The target is the bacterial thiamine biosynthesis protein ThiS.

Target sequence: METVSVNGNIIEWTEGMTVRDVLNVMKYTFKLLIVDVNGEHVKRDQYDTYKVPKNSEVNVIHLMSGG

Starting antibody Fv, with VH and VL each numbered sequentially: VH: QVQLPESGPRLVKPSETLSLTCSVSGEYSSSSVTAFTWIRQHPGKGLEWIGNIDEYGDTDYSPSLKTRLTISIDTSKNQFYLRLNSATAADTAVYYCARRDWKLNRVTNGVEETEVWGQGTTVTVSS VL: DIVMTQSPLSLPVTPGEPASISCRSSQSLLDSNGYYNLDWYLQKPGQSPQLLIYLASNRASGVPDRFSGSGSGTYFTLKISRVEAEDVGVYYCMQDSESPYTFGQGTKVEIK

Folding the sequences together gives this model.
Amino acid sequence: METVSVNGNIIEWTEGMTVRDVLNVMKYTFKLLIVDVNGEHVKRDQYDTYKVPKNSEVNVIHLMSGG
Amino acid sequence: QVQLPESGPRLVKPSETLSLTCSVSGEYSSSSVTAFTWIRQHPGKGLEWIGNIDEYGDTDYSPSLKTRLTISIDTSKNQFYLRLNSATAADTAVYYCARRDWKLNRVTNGVEETEVWGQGTTVTVSS
Amino acid sequence: DIVMTQSPLSLPVTPGEPASISCRSSQSLLDSNGYYNLDWYLQKPGQSPQLLIYLASNRASGVPDRFSGSGSGTYFTLKISRVEAEDVGVYYCMQDSESPYTFGQGTKVEIK
Repeated sequence: METVSVNGNIIEWTEGMTVRDVLNVMKYTFKLLIVDVNGEHVKRDQYDTYKVPKNSEVNVIHLMSGG
Repeated sequence: QVQLPESGPRLVKPSETLSLTCSVSGEYSSSSVTAFTWIRQHPGKGLEWIGNIDEYGDTDYSPSLKTRLTISIDTSKNQFYLRLNSATAADTAVYYCARRDWKLNRVTNGVEETEVWGQGTTVTVSS
Repeated sequence: DIVMTQSPLSLPVTPGEPASISCRSSQSLLDSNGYYNLDWYLQKPGQSPQLLIYLASNRASGVPDRFSGSGSGTYFTLKISRVEAEDVGVYYCMQDSESPYTFGQGTKVEIK
């Protein structure tokens, strides 16, 4: 089974898996995030098109915007 | 240097709409995330969060103001806005806008935050 | 709503001495990232607020190292190791863990 690490949690990798797919699997529904894939910042307009390589390390930080 | 001057009418009649503009200077970064906040301070009182809007246009509003409140952004003009309908004397305050930026520091794996506030503008709601 | 309670509300200080302000929240400020979403602000007389500390313990850019934040759960402290005359003003804690985001009532620091 090929995998992706998301905040240290191992999930199954599937061919064509996007950042959006990763967020959906993790059930991350937060409005504002920092998403990093193997050291690269991924903006929200890329979530649906950025393909996550197998064996990637993904870091997701939930941002609180209260000021 | 980031600056956030607030502007708009300083006197608002009861029942009318309080409208403010925050003009944002400084550049957005592809390596950071940005959001904007409105805060107010009633005469002689502490700070009250009004609401915020992120760079993608998503908003979060104080429940006490939500039914009267609209926050919006025009990225082509580098401005974001506060609209508070049906103003009352209770809305008299100094209104501040603020910009927050978040960045992942890859050396520490920590979040770096910066925040800049405008100078504030006094709005008086009175007949 | 998370209630933020500061103590003391008034803090007369002598320059050169340490000062400490506490902030207690009505529930834990721990987020899903493992951070405590607690900020400290200073509003100097006649000025807008400025961020001093974010995520409970991180000094904002340009903030002198005499300021430090600490705490966890529901109890947080801002310390000034050696107060200077320019440190006068009202200090606020603020949580941005859960909307609506809320401030403490403020601590007025003034030279005695």

All structures and binding effects described here are computed predictions rather than measurements.

The first mutant, VH D58W/VL N33R, takes the starting Fv as its template. VH D58 forms a salt bridge with ThiS R44, while VL N33 rests against ThiS I61 and H62 and hydrogen-bonds to the H62 backbone. This variant is predicted to bind more weakly than the template. No reliable pose emerges, so the loss of these polar bonds is only a possible cause.

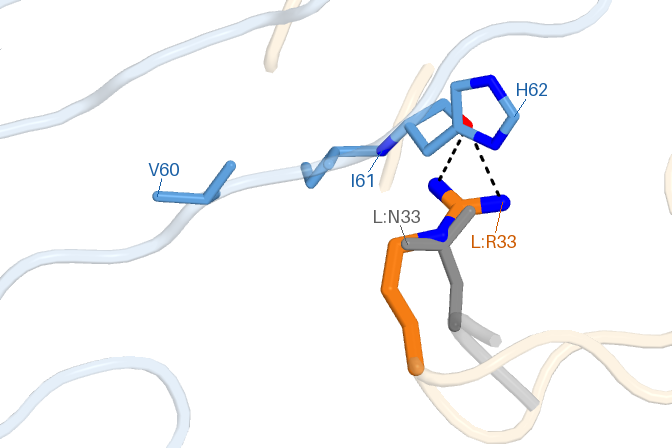
VL N33R beside ThiS V60, I61 and H62, with the old side chain gray, the new one orange and target residues blue. Throughout, dashed lines are the polar contacts of just the one model drawn; only those that persist from model to model count as bonds in the text.

VH S32T/VL D96S alters a serine that makes a backbone hydrogen bond with ThiS K43 and an aspartate that touches ThiS G66. With both substitutions in place, predicted binding is about the same, and the template is retained. VH T32 keeps the bond, and VL S96 only grazes ThiS M64, suggesting that the aspartate contributes little.

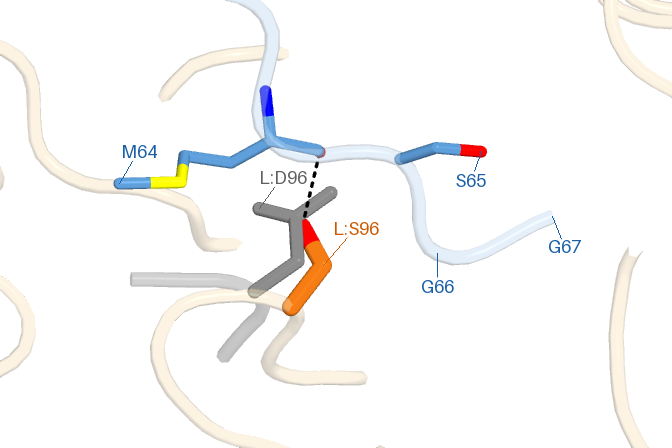
VL D96S beside ThiS M64, S65, G66 and G67.

VH V33N/VL N33L replaces a valine lying against ThiS L32 and L63, together with the asparagine bonded to ThiS H62. Following these substitutions, the complex is predicted to be less stable. Its pose is uncertain, but either change could be costly: asparagine suits a pair of leucines poorly, and a leucine side chain cannot form hydrogen bonds.

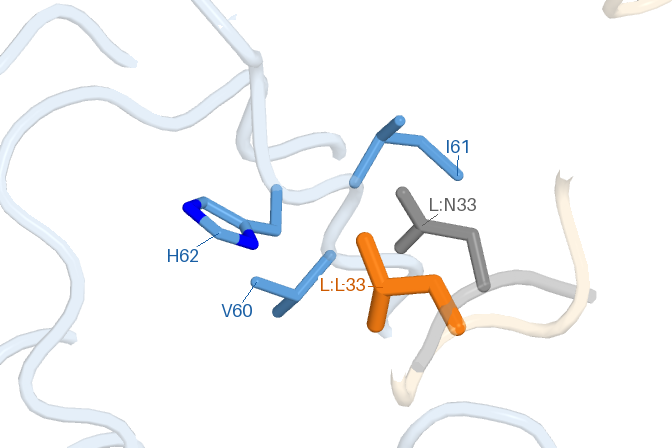
VL N33L laid onto the template's pose, near ThiS V60, I61 and H62.

VL Y35L replaces a tyrosine that only brushes ThiS I61. The mutant is expected to bind on par with the template and is not carried forward. The leucine makes no persistent target contact, so this position appears peripheral.

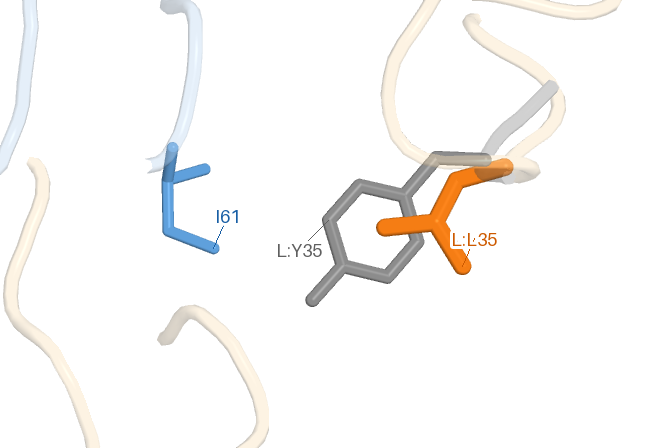
VL Y35L near ThiS I61.

VH S32T now appears alone, at the residue with a backbone hydrogen bond to ThiS K43. With threonine in place, computed binding is essentially unchanged, and the template keeps serine. The bond persists, probably because the extra methyl group leaves the local backbone undisturbed.

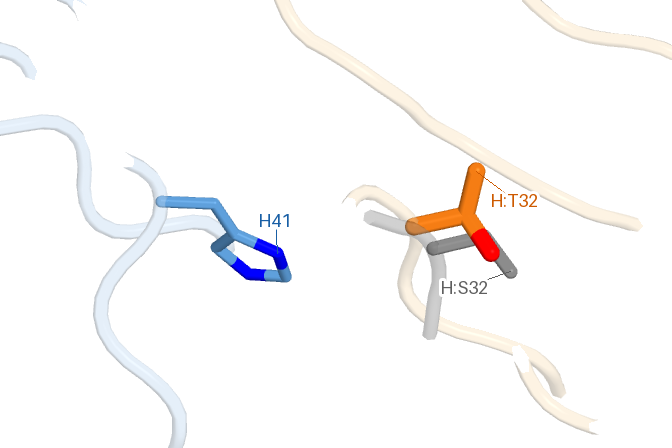
VH S32T near ThiS H41.

VH D54Q/VH L104V lengthens a side chain touching ThiS L32 and shortens one touching ThiS D36. Following this pair, the modelled complex is far less stable. No dependable pose is available to explain the drop or to divide it between the substitutions.

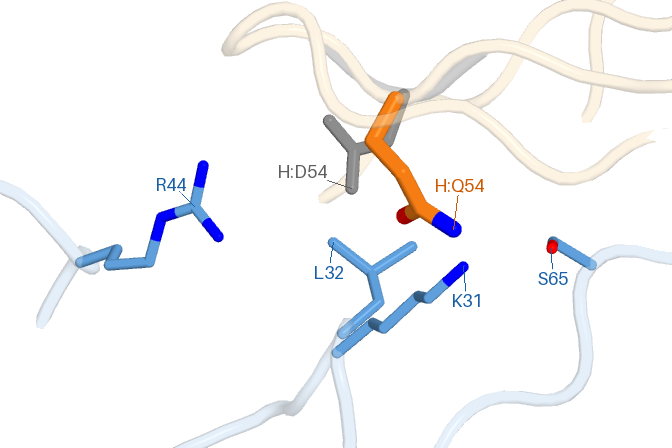
VH D54Q laid onto the template's pose, near ThiS K31, L32, R44 and S65.

VH L104Y exchanges the leucine against ThiS D36 for an aromatic residue. This variant is predicted to bind more strongly, and it becomes the template. The tyrosine keeps that contact and also reaches ThiS N59 and I61. A broad ring with a polar tip probably suits these strands, where polar and nonpolar side chains lie together. Elsewhere, VH D54 gains a salt bridge to ThiS R44, while it and VH Y56 leave ThiS L32.

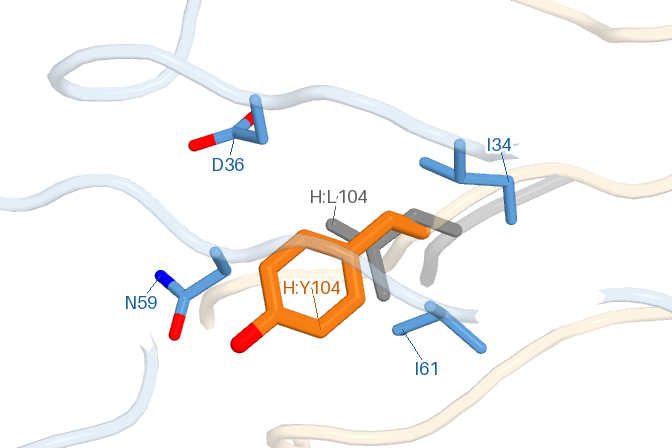
VH L104Y beside ThiS I34, D36, N59 and I61.

VL D96G removes a side chain that now lies against ThiS M64 and S65. With glycine in place, predicted binding is about the same, and the template stands. Only a faint contact with ThiS M64 remains at this position, while other contacts shift. The aspartate again seems dispensable.

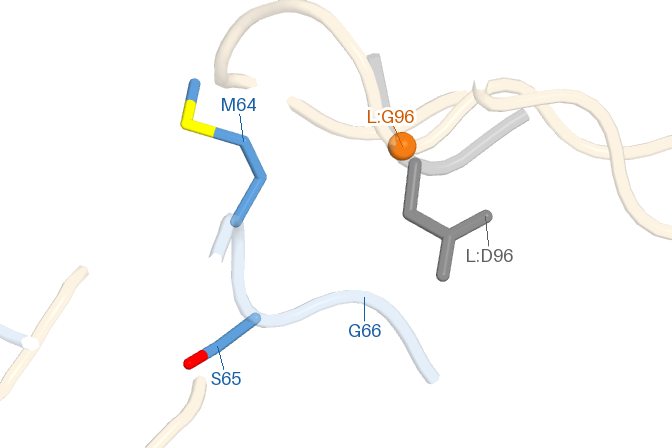
VL D96G near ThiS M64, S65 and G66.

VH W102Y/VL S32V changes a tryptophan touching ThiS L32, I34, L63 and S65, and a serine that scarcely reaches ThiS H62. The resulting complex is predicted to be more stable, and both substitutions enter the template. VH Y102 retains ThiS L63 and hydrogen-bonds to the ThiS G67 backbone, while VL V32 meets ThiS F30 and H62. The gain may reflect added nonpolar packing by the valine, a better fit of the smaller ring, or both.

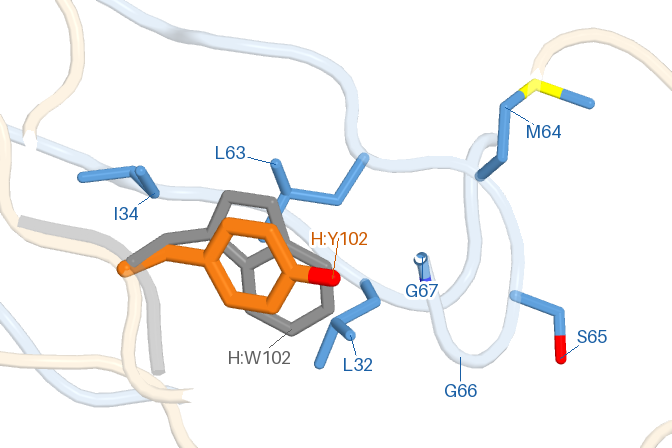
VH W102Y among ThiS L32, I34 and L63 through G67.

VL S97F puts a large ring in place of a serine that grazes ThiS M64. The mutant is expected to match the template in binding and is not adopted. The phenylalanine settles against that methionine, but VH N52 loses its hydrogen bond to the ThiS S65 backbone, so gains and losses may cancel.

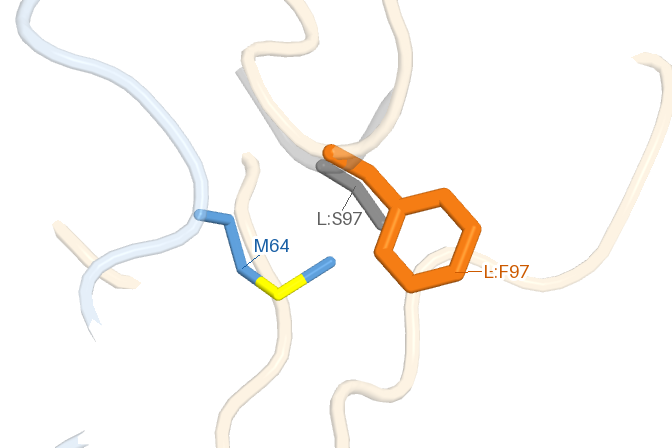
VL S97F beside ThiS M64.

VH N52I/Y56V/D60I places three aliphatic residues in CDR-H2. In the template, VH N52 hydrogen-bonds to the backbone of ThiS S65 and G66, VH Y56 contacts ThiS L32 and R44 and bonds to the R44 backbone, and VH D60 brushes ThiS S65. With all three in place, computed binding is weaker. The new residues touch ThiS M64, R44 and G66, respectively, but make none of those hydrogen bonds. Nonpolar contact apparently fails to compensate.

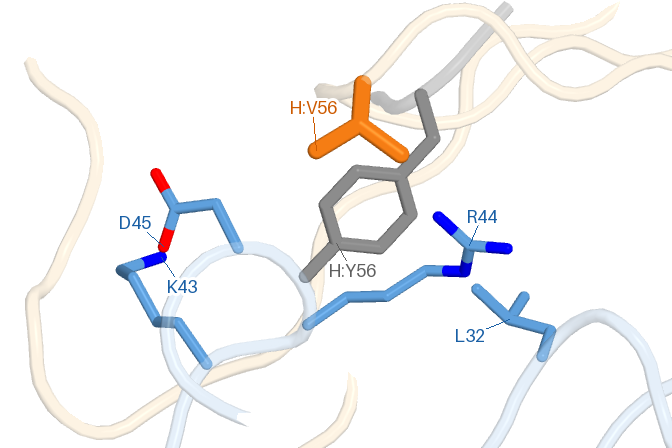
VH Y56V beside ThiS L32, K43, R44 and D45.

VH V111P/VL N33W replaces a valine resting on ThiS I34 and I61 and the asparagine bonded to the ThiS H62 backbone. Following these changes, the complex is predicted to be far less stable. The tryptophan spreads over ThiS Y28, F30 and V60 through H62, and the backbone bond moves to V60. The proline keeps only ThiS I61. Proline may distort CDR-H3, or tryptophan may crowd its neighbours, since VL V32 loses ThiS H62. A wider footprint need not mean a better fit.

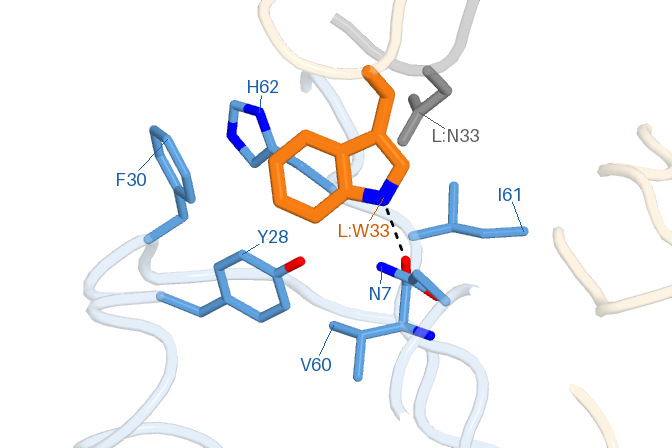
VL N33W among ThiS N7, Y28, F30, V60, I61 and H62.

VH R106H/VL D96T/VL Y101W alters both CDR3 loops. VH R106 touches ThiS G39 and forms a salt bridge with ThiS E57, VL D96 now contacts ThiS G67, and VL Y101 bonds to the ThiS S65 backbone. This variant is expected to show stronger binding, and it becomes the template. VH H106 keeps only ThiS G39, VL T96 has no lasting contact, and VL W101 lies against ThiS M64. Packing an indole on methionine may outweigh the lost polar bonds, although no substitution can be credited individually.

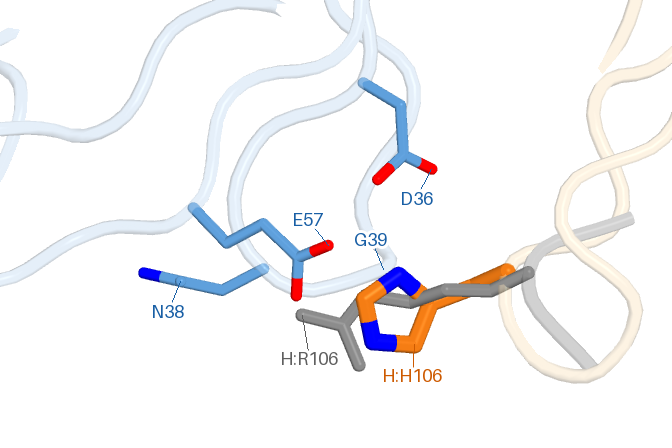
VH R106H near ThiS D36, N38, G39 and E57.

VL D31N neutralizes an aspartate that has no consistent target contact. With asparagine in place, predicted binding is weaker than for the template. The amide gains a hydrogen bond to the ThiS H62 backbone, and polar contacts form elsewhere, but VH D54 and Y56 leave ThiS L32, and VH V111 leaves ThiS I61. The lost packing may be worth more than the new bonds.

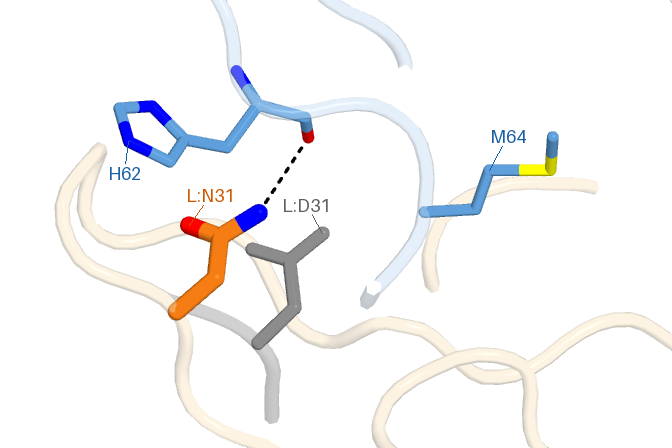
VL D31N near ThiS H62 and M64.

VL N33D/Y35R introduces opposite charges into CDR-L1. VL N33 touches ThiS I61 and H62 and now bonds to both the backbone and side chain of H62, whereas VL Y35 only skims ThiS I61. The modelled complex is less stable after these substitutions. VL D33 keeps the backbone bond but loses its other contacts with ThiS H62, and VL R35 stays marginal. A looser hold on the histidine, or charge near the nonpolar isoleucine, could be responsible.

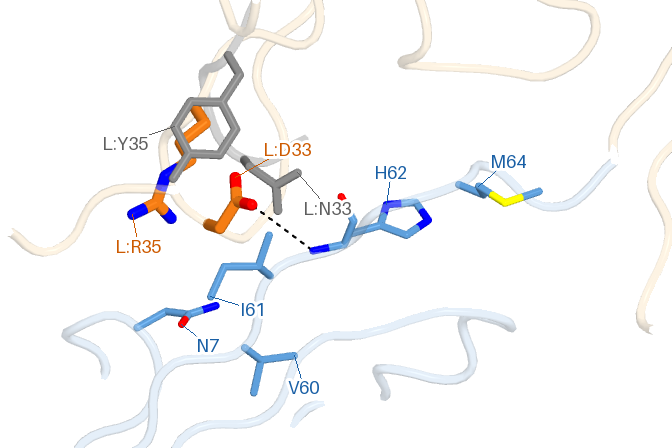
VL N33D/Y35R near ThiS N7, V60, I61, H62 and M64.

VL D31N/N33D/S97F changes the same partner of ThiS H62 along with two residues lacking steady contacts. The mutant is expected to bind more weakly than the template. Yet VL D33 preserves the asparagine's contacts, VL N31 grazes the target, and VL F97 adds packing and backbone bonds with ThiS S65 and G66. As with VL D31N alone, ThiS L32 loses partners, here VH V33, D54 and Y56, which may explain the result.

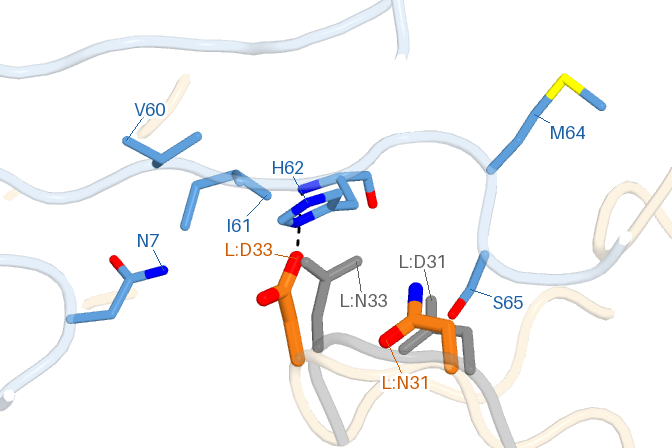
VL D31N/N33D near ThiS V60, I61, H62, M64 and S65.

VH V111L/VL D31N/VL Y35R enlarges the valine on ThiS I61 and replaces two residues with little or no target contact. With these in place, computed binding is weaker. VH L111 additionally reaches ThiS L63, the new VL residues remain marginal, and VL N33 loses its packing against ThiS H62. The contacts give no clear cause, although VL D31N is already unfavorable alone.

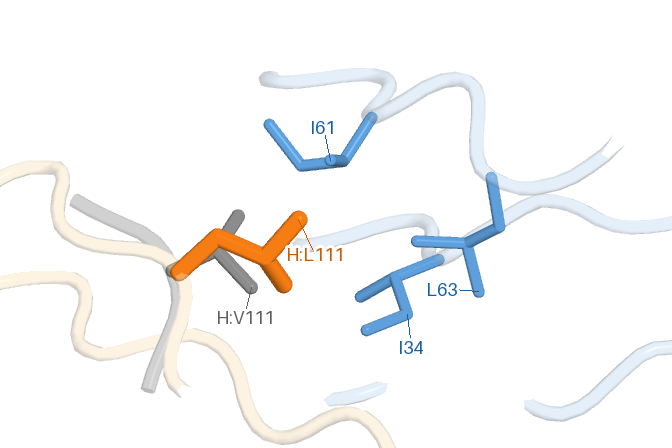
VH V111L beside ThiS I34, I61 and L63.

VH S31N/Y102H changes a serine that brushes ThiS H41 and the tyrosine now lying on ThiS I34 and L63. Following this pair, the complex is predicted to be less stable. Both positions keep their partners, so the contacts do not explain the loss. The smaller, more polar histidine may simply cover the aliphatic patch less well.

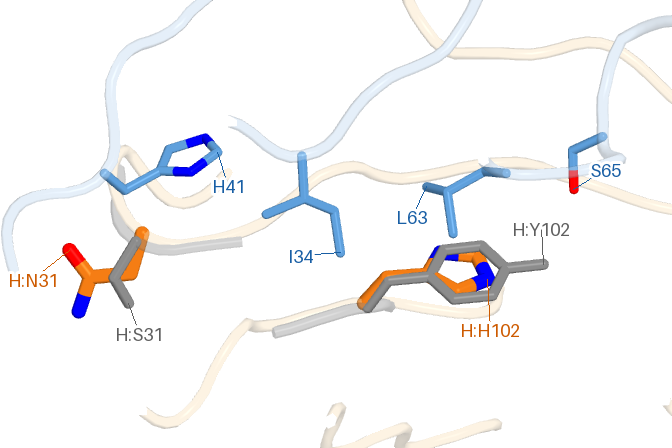
VH S31N/Y102H near ThiS I34, H41, L63 and S65.

The best design overall carries VH W102Y/L104Y/R106H and VL S32V/D96T/Y101W. It is predicted to bind far better than the starting Fv, and its interface is modelled with confidence.

Final sequence: VH: QVQLPESGPRLVKPSETLSLTCSVSGEYSSSSVTAFTWIRQHPGKGLEWIGNIDEYGDTDYSPSLKTRLTISIDTSKNQFYLRLNSATAADTAVYYCARRDYKYNHVTNGVEETEVWGQGTTVTVSS VL: DIVMTQSPLSLPVTPGEPASISCRSSQSLLDVNGYYNLDWYLQKPGQSPQLLIYLASNRASGVPDRFSGSGSGTYFTLKISRVEAEDVGVYYCMQTSESPWTFGQGTKVEIK

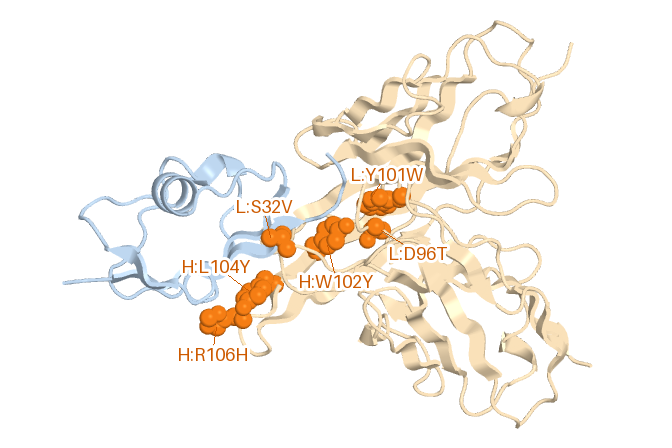
The final complex, with ThiS pale blue, the Fv pale orange and side chains that differ from the start as orange spheres.

The predictions favor a binder that covers the exposed strands of ThiS with aromatic and compact nonpolar side chains. The clearest case is VH Y104, the only substitution to improve the design when made alone, which finally spans ThiS D36, N59 and I61 and hydrogen-bonds to N59. VH V33, Y102 and V111 together cover ThiS L32, I34, I61 and L63. VL V32 on ThiS H62, VL W101 on ThiS M64 and VH H106 on ThiS G39 are also favored, though, like VH Y102, only as parts of combinations.

Around this core, the models favor keeping the polar anchors: VL N33 on ThiS H62, VH Y56 on the ThiS R44 backbone, and acidic VH E55 and D58 opposite ThiS K43 and R44. VL position 96 tolerates small residues, and VH position 32 accepts serine or threonine. The predictions argue against VL D31N, against making CDR-H2 aliphatic at the expense of its hydrogen bonds, and against replacing VL N33, although that residue is never varied alone. Added bulk or an extra hydrogen bond is not by itself enough to improve predicted binding.